Side-chain swaps in a minibinder against the EC85 protein

The starting design was a 71-residue minibinder that laid its first two helices against the EC85 protein from the Colletotrichum destructivum species complex. Nothing was measured: every structure and every effect on binding was predicted by a model.

Target sequence: MKISFPAALALAASVSAQELLSCKIQSQGNKVFVTDPALCSAARGRQVAGQGCVGNGLQRSDYAQACGERGDSSGNKGEVIPAGTC

Starting binder: SKKARKLRYLKIVEEFAENVEELLKKGFSKEQLAKMAQEMIDYIKSQDEKLDSTDKTMISILEKVIEKLAQ

Structure prediction before any mutation:
């Protein structure tokens, strides 16, 4: 139930630069990106072209929570995709 | 909920603190890790009007990390 070493490394990797995040819902044959500014607002992050820019692991976890609450009619849920630095 | 959110934060803070030495071995500088700890403190303080006991626990953990890194 603890964060593994790779997860801790990913958390620390965002420490020196702001991390750009996307929220993707993948269904069979389709993918949709959730561009709603509310995801960024939930993490107090900066909206960048439909993506969220966050500065620490707590913000990242808030974005991930908001993203995971999004879904389609088939029950697929949002998944956070790292998209670089910002 | 607020309680669930803060328990999620606490896990992240604890895992960060538990892995500071390994992160240093992987090439992160003391300055980088101390900055990250401070930014998490600032974020925690920005969430609510008042700090509850869970907030204070997290901040204490992070301040101890910062202090250790300054040595």
């Amino acid at each position: 139930m603890k964060i593994s070493f790779p997860a801790a490394l990913a958390l620390a990797a965002s420490v020196s630069a702001q991390e750009l995040l996307s929220c993707k819902i993948q269904s069979q044959g389709n993918k949709v990106f959730v561009t709603d500014p509310a995801l960024c607002s939930a993490a107090r992050g900066r909206q960048v072209a439909g993506q969220g820019c966050v500065g620490n692991g707590l913000q990242r976890s808030d974005y991930a929570q908001a993203c995971g609450e999004r879904g389609d009619s088939s029950g697929n849920k949002g998944e956070v995709i790292p998209a670089g630095t910002c | 909920s607020k309680k669930a959110r803060k328990l999620r934060y606490l896990k992240i803070v604890e895992e960060f603190a538990e892995n500071v030495e390994e992160l240093l071995k992987k090439g992160f500088s003391k300055e980088q890790l101390a900055k990250m700890a401070q930014e998490m403190i600032d974020y925690i303080k920005s969430q609510d009007e008042k700090l509850d006991s869970t907030d204070k626990t997290m901040i204490s953990i992070l301040e101890k990390v910062i202090e250790k890194l300054a040595q």

On binder helix 1, R8 and Y9 made polar contacts with target D62, while residues further along lay against the target's largely nonpolar N-terminal stretch. On helix 2, Y43 also hydrogen-bonded to target D62, and S46 to target R44. Binder Y9, I12, M40, Y43 and I44 gathered around target L58. All swaps below refer to binder positions.

1. Carrying E15Y+E22Q, the binder was predicted to attach far less firmly than the starting design. Both glutamates sat on helix 1, E15 against target I3 and E22 against target F5. The new design could not be placed reliably on the target, so its contacts offered no explanation. The swaps removed negative charge and added an aromatic ring, but their effects could not be separated, and neither was kept.

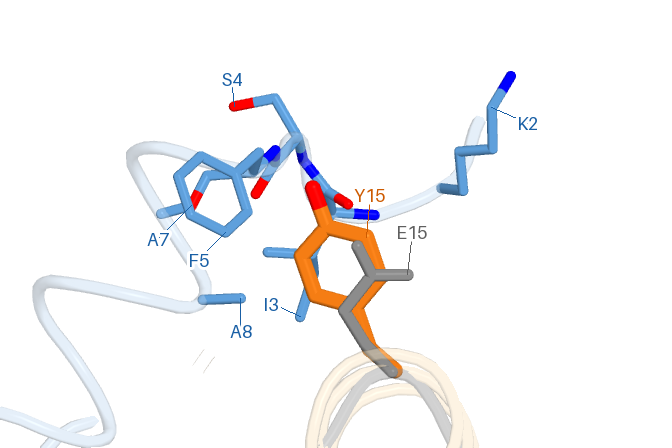
E15Y, overlaid on the earlier design's pose near target I3, S4 and F5, with the old side chain gray, the new one orange and target residues blue. Each close-up shows one of several predicted models, with close polar atoms joined by dashes; the text follows the consensus of the predictions, so the two can differ.

2. With E22I+L23P, the predicted result was a large loss of binding. On helix 1, E22 had rested against target F5, and L23 against target L9 and A12. No dependable pose emerged for the new design. Proline lacks the backbone NH that a helix uses for hydrogen bonding, so it may have distorted the helix while removing a nonpolar contact, though the isoleucine could also have contributed. The starting design remained the best design so far.

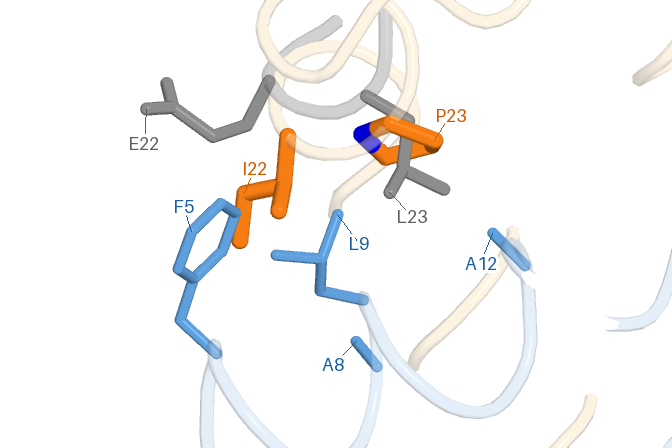
L23P and E22I, overlaid on the earlier design's pose beside target F5, A8, L9 and A12.

3. I12V+Q47R, applied to the starting design, yielded a tighter predicted binder. On helix 1, I12 had lain against target L11 and L58, whereas the smaller valine met target G57 and L58. On helix 2, Q47 had only grazed target R44 and D62; the arginine formed a salt bridge with D62 and lay against R44, despite their like charges. Elsewhere, binder R8 gained contact with target Q65, and binder S46 lost a hydrogen bond to target R44. The new charge pairing was a plausible source of the gain, but neither swap was tried alone. Both were carried forward.

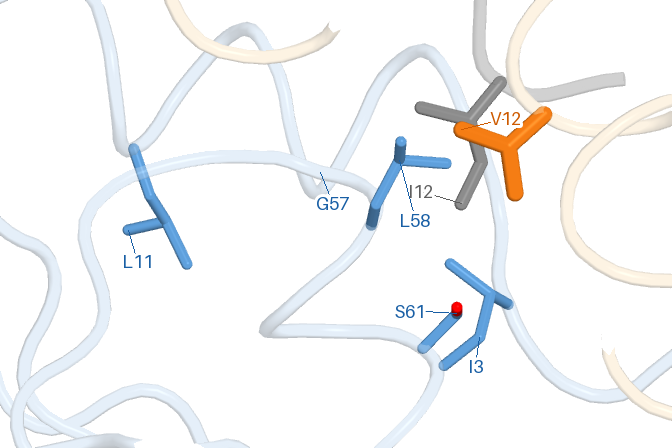
I12V, with target L11, G57, L58 and S61.

4. Where Q32E was made, predicted affinity stayed close to that of the best design so far. This helix 2 glutamine had brushed target A13, S14 and V15, and the glutamate brushed target V15 and S16. None of these offered a positive partner for the new charge, which may be why it mattered little. The swap was not kept.

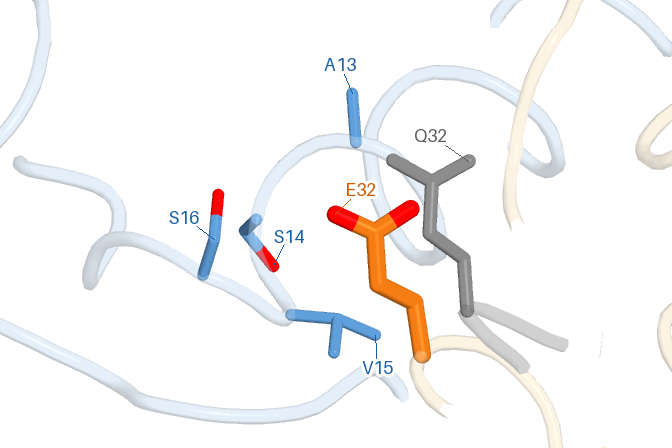
Q32E, with target A13, S14, V15 and S16.

5. Carrying E21P, the binder was expected to attach with about equal firmness. Position 21 lay on helix 1 and had no lasting contact with the target before or after the swap. Proline within a helix is usually a risk to the fold, yet no clear cost appeared at this position. The glutamate was retained.

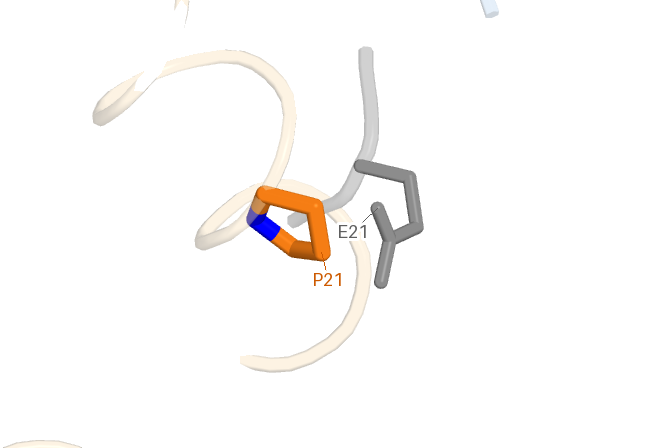
E21P, with no target residue near enough to be drawn.

6. When the binder took on M40G, the result was a loss of predicted binding. From helix 2, the methionine had reached target N56 and L58, while glycine, having no side chain, scarcely met L58. Binder R47 gained a hydrogen bond to the backbone of target A42, but this evidently did not compensate. The likely cost was lost packing around target L58, perhaps compounded by glycine's tendency to loosen a helix. The methionine stayed.

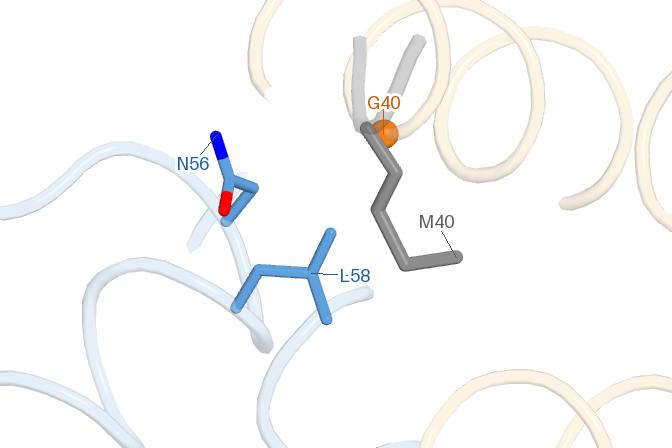
M40G, with target N56 and L58.

7. E39S, applied to the best design so far, yielded a binder modelled as tighter. The helix 2 glutamate had made only glancing contact with target G55 and N56. The serine hydrogen-bonded to target N56, with a backbone hydrogen bond also joining the pair, and binder S46 regained its lost bond to target R44. A short hydroxyl side chain apparently suited this close approach to a target loop better than a long, charged one. E39S was carried forward alongside I12V+Q47R.

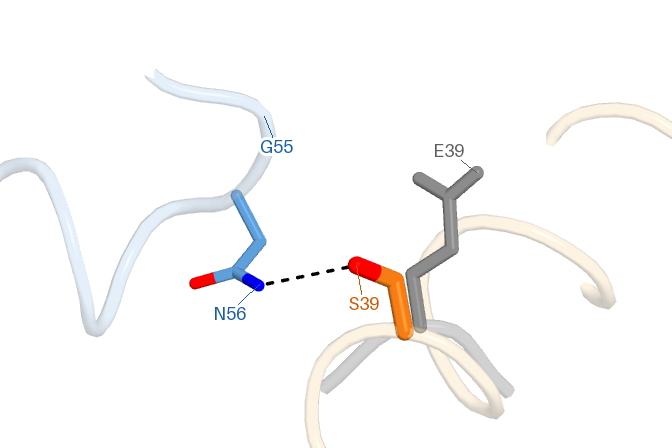
E39S, with target G55 and N56.

8. Where Y9I+I44V was made, computed affinity fell steeply. Y9 on helix 1 had pressed against target L58 and D62 and hydrogen-bonded to the latter, while I44 on helix 2 also touched target L58. The new design had no trustworthy pose. Isoleucine cannot replace tyrosine's hydroxyl, and both swaps shrank side chains around the same target leucine, so lost bonding and lost packing were each possible causes. Neither swap was kept.

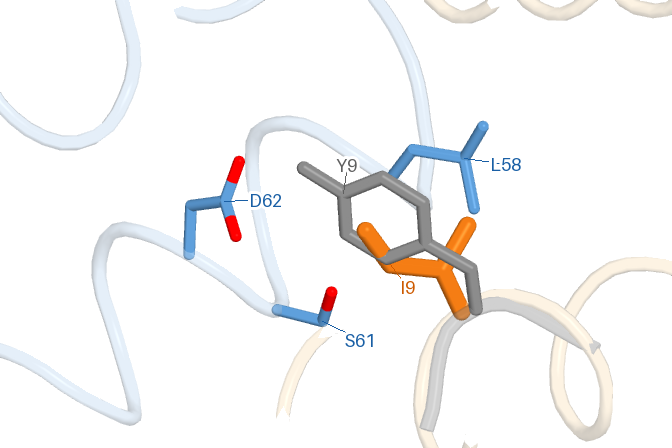
Y9I, overlaid on the earlier design's pose beside target L58, S61 and D62.

9. Carrying K35S+E49P, the binder was predicted to hold the target about as firmly as before. K35 on helix 2 had just skimmed target V15, and the serine made no persistent contact. Position 49, in a loop, did not engage the target as either glutamate or proline. Loops often accommodate proline, and there seemed to be little interface to lose at either site. The best design so far was unchanged.

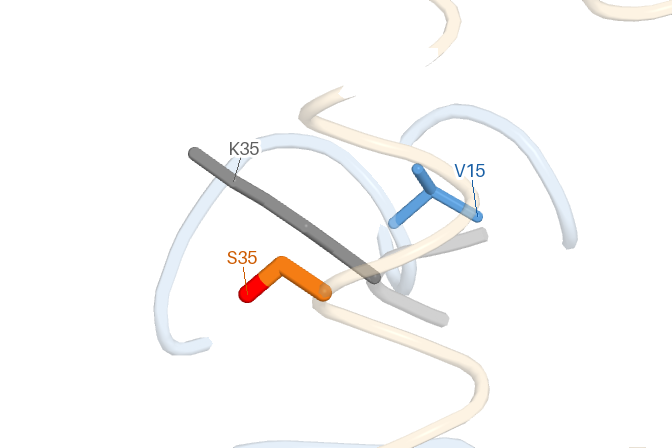
K35S, with target V15.

10. With Y43N, the modelled result was a severe loss of binding. This helix 2 tyrosine had lain against target A43, R44, L58, Q59 and D62, hydrogen-bonding to D62 and to the backbone of A43. With asparagine, the binder could no longer be placed with confidence. Asparagine can form hydrogen bonds, but it presumably lacked the reach and the broad ring surface needed to span this site. The tyrosine stayed.

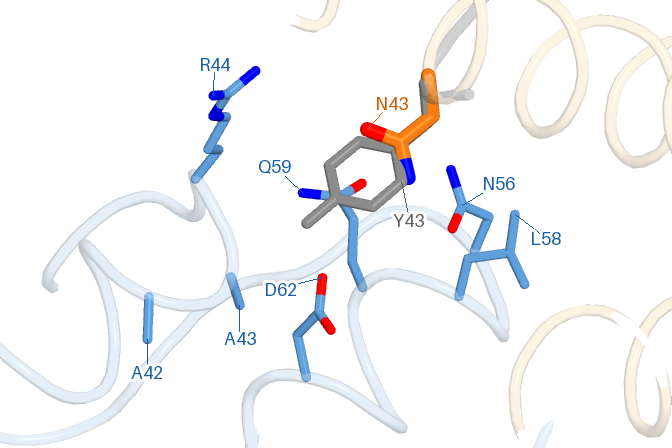
Y43N, overlaid on the earlier design's pose among target A43, R44, L58, Q59 and D62.

11. R5F yielded a far looser predicted binder. The arginine, early in helix 1, had only lightly touched target D62, and the phenylalanine design gave no reliable pose. So slight a contact did not explain so large a loss. A positive charge near that aspartate may have helped at longer range, or an exposed aromatic ring may have been poorly tolerated. The swap was dropped.

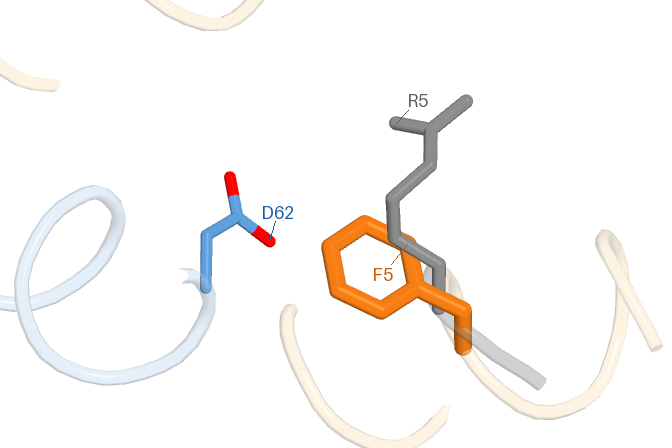
R5F, overlaid on the earlier design's pose near target D62.

12. Where R8K+S46T was made, predicted affinity declined. R8 on helix 1 had hydrogen-bonded to the side chain and backbone of target S61, lain against target S61 and Q65, and formed a salt bridge with target D62. The lysine made only a hydrogen bond to target Q65. On helix 2, T46 kept the backbone hydrogen bond with target R44 but lost the other bond serine had made, and binder R47 no longer rested on that residue. Lysine preserves charge but lacks arginine's flat, branched set of hydrogen-bond donors, which probably mattered, although the threonine may have shared the blame. Neither swap was kept.

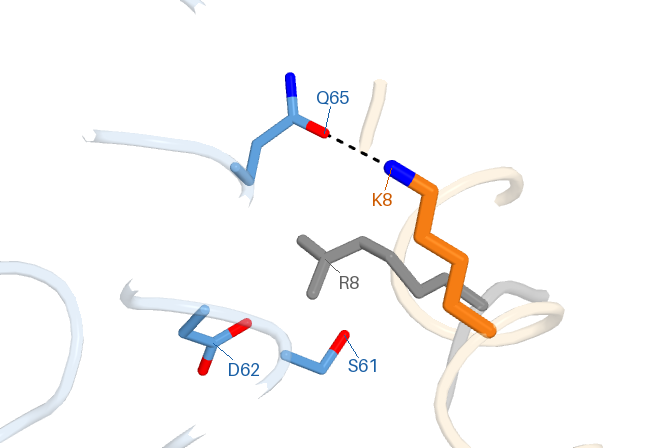
R8K, with target S61, D62 and Q65.

13. Carrying F28A+K35S, the binder was expected to attach with much the same firmness. F28, in the loop between helices 1 and 2, had covered target L9, A10 and A13, and K35 had grazed target V15. Neither replacement kept a stable contact. Meanwhile, binder L23 picked up target L11 and binder M36 picked up target N56. Either these contacts compensated, or the ring's nonpolar patch had contributed little. The swaps were not carried forward.

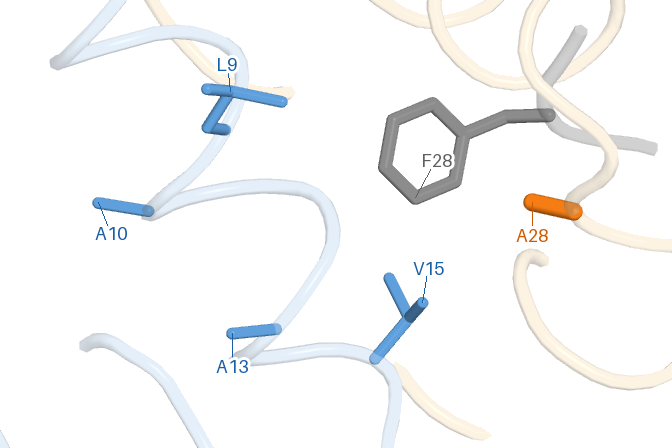
F28A, with target L9, A10, A13 and V15.

14. When the binder took on M36T, the result was no clear change in predicted binding. In the best design so far, this helix 2 methionine only brushed target L9. With threonine the pose shifted: binder T36 and L33 settled against target V15, and binder L23 against target A12. The target's N-terminal stretch thus seemed to accept different arrangements of similar worth. The methionine was retained.

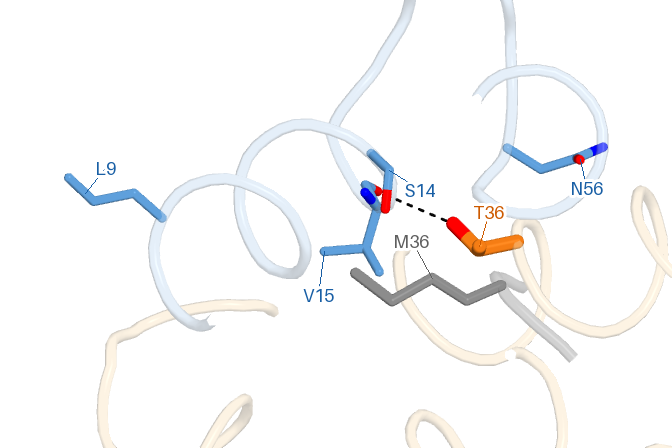
M36T, with target L9, S14, V15 and N56.

15. F28L yielded a binder computed to be roughly equivalent to the best design so far. In the loop, leucine kept the phenylalanine's contact with target A13 but not those with target L9 and A10, and binder M36 gained contact with target N56. Together with the alanine in design 13, this suggested that position 28 did not need an aromatic ring. The swap was not adopted.

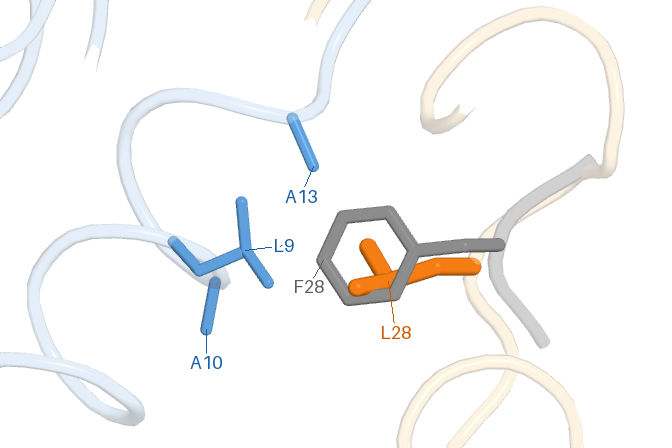
F28L, with target L9, A10 and A13.

16. Where K11Q+M40W was made, modelled affinity dropped sharply. Position 11 on helix 1 had no lasting target contact in either the best design so far or this one. On helix 2, tryptophan kept methionine's contacts with target N56 and L58 and added target S14 and G57. However, binder V12 lost target G57, and binder S46 lost a hydrogen bond to target R44. The bulky ring may have disturbed the fit around it, so that touching more of the target did not help. The loss of the lysine's charge could not be excluded as a cause, and neither swap was kept.

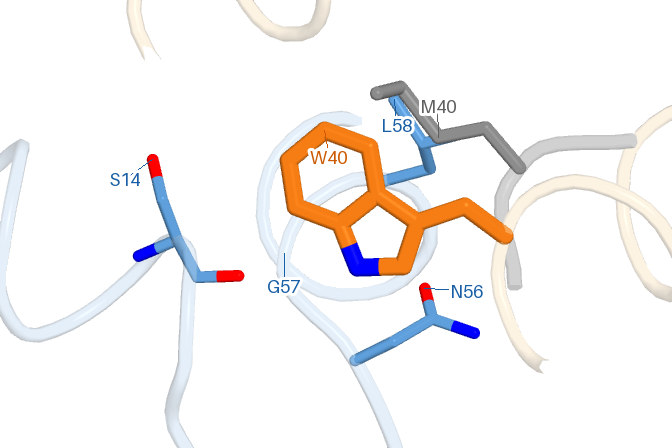
M40W, with target S14, N56, G57 and L58.

17. Carrying L7A, the binder was predicted to attach about as firmly as the best design so far. Neither leucine nor alanine at this helix 1 position made sustained contact with the target. Elsewhere, binder K26 came to rest on target F5, and binder S46 lost a hydrogen bond to target R44, suggesting, as design 3 had, that this bond was dispensable. The leucine stayed.

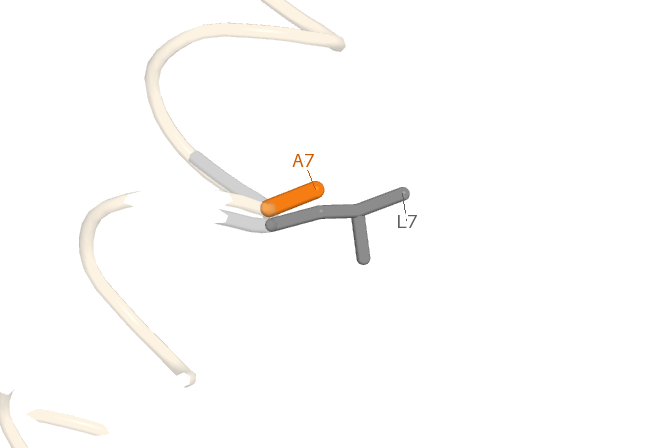
L7A, with no target residue near enough to be drawn.

The best design overall was design 7, which carried I12V+E39S+Q47R. It was predicted to bind better than the starting design, and its interface was modelled with confidence.

Final binder: SKKARKLRYLKVVEEFAENVEELLKKGFSKEQLAKMAQSMIDYIKSRDEKLDSTDKTMISILEKVIEKLAQ

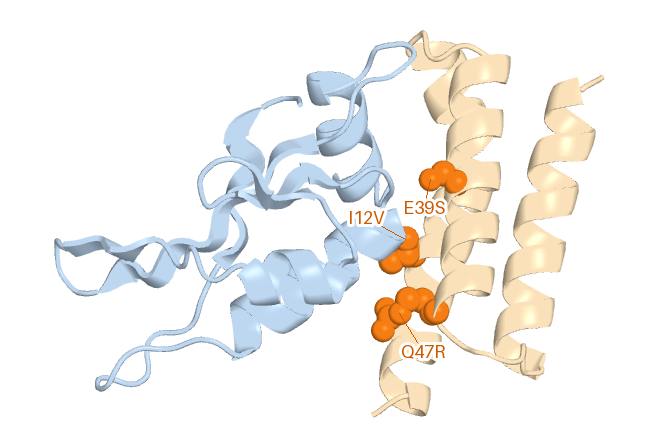
The whole final complex, with the target pale blue, the binder pale orange and the side chains changed by I12V+E39S+Q47R as orange spheres.

The predictions favored a binder that enclosed target L58 with nonpolar surface and met target D62 with hydrogen-bond donors and positive charge. Tyrosine at binder position 43 served both purposes, and methionine at 40 supplied packing of a suitable size. Single swaps also supported a small, hydrogen-bonding serine at 39, facing target N56, and arginine at 5, for less clear reasons. Arginines at 8 and 47, tyrosine at 9, valine at 12 and isoleucine at 44 completed the favored interface, though the evidence for each came from paired swaps.

Binder positions 7, 21, 28, 32, 35, 36 and 49 tolerated the swaps tried without predicted gain. The predictions argued against shrinking binder Y43 or M40 and against replacing R5 with phenylalanine. On paired evidence only, they also cautioned against lysine at 8, smaller side chains at 9 and 44, tryptophan at 40, and the changes tried at 15, 22 and 23 along helix 1.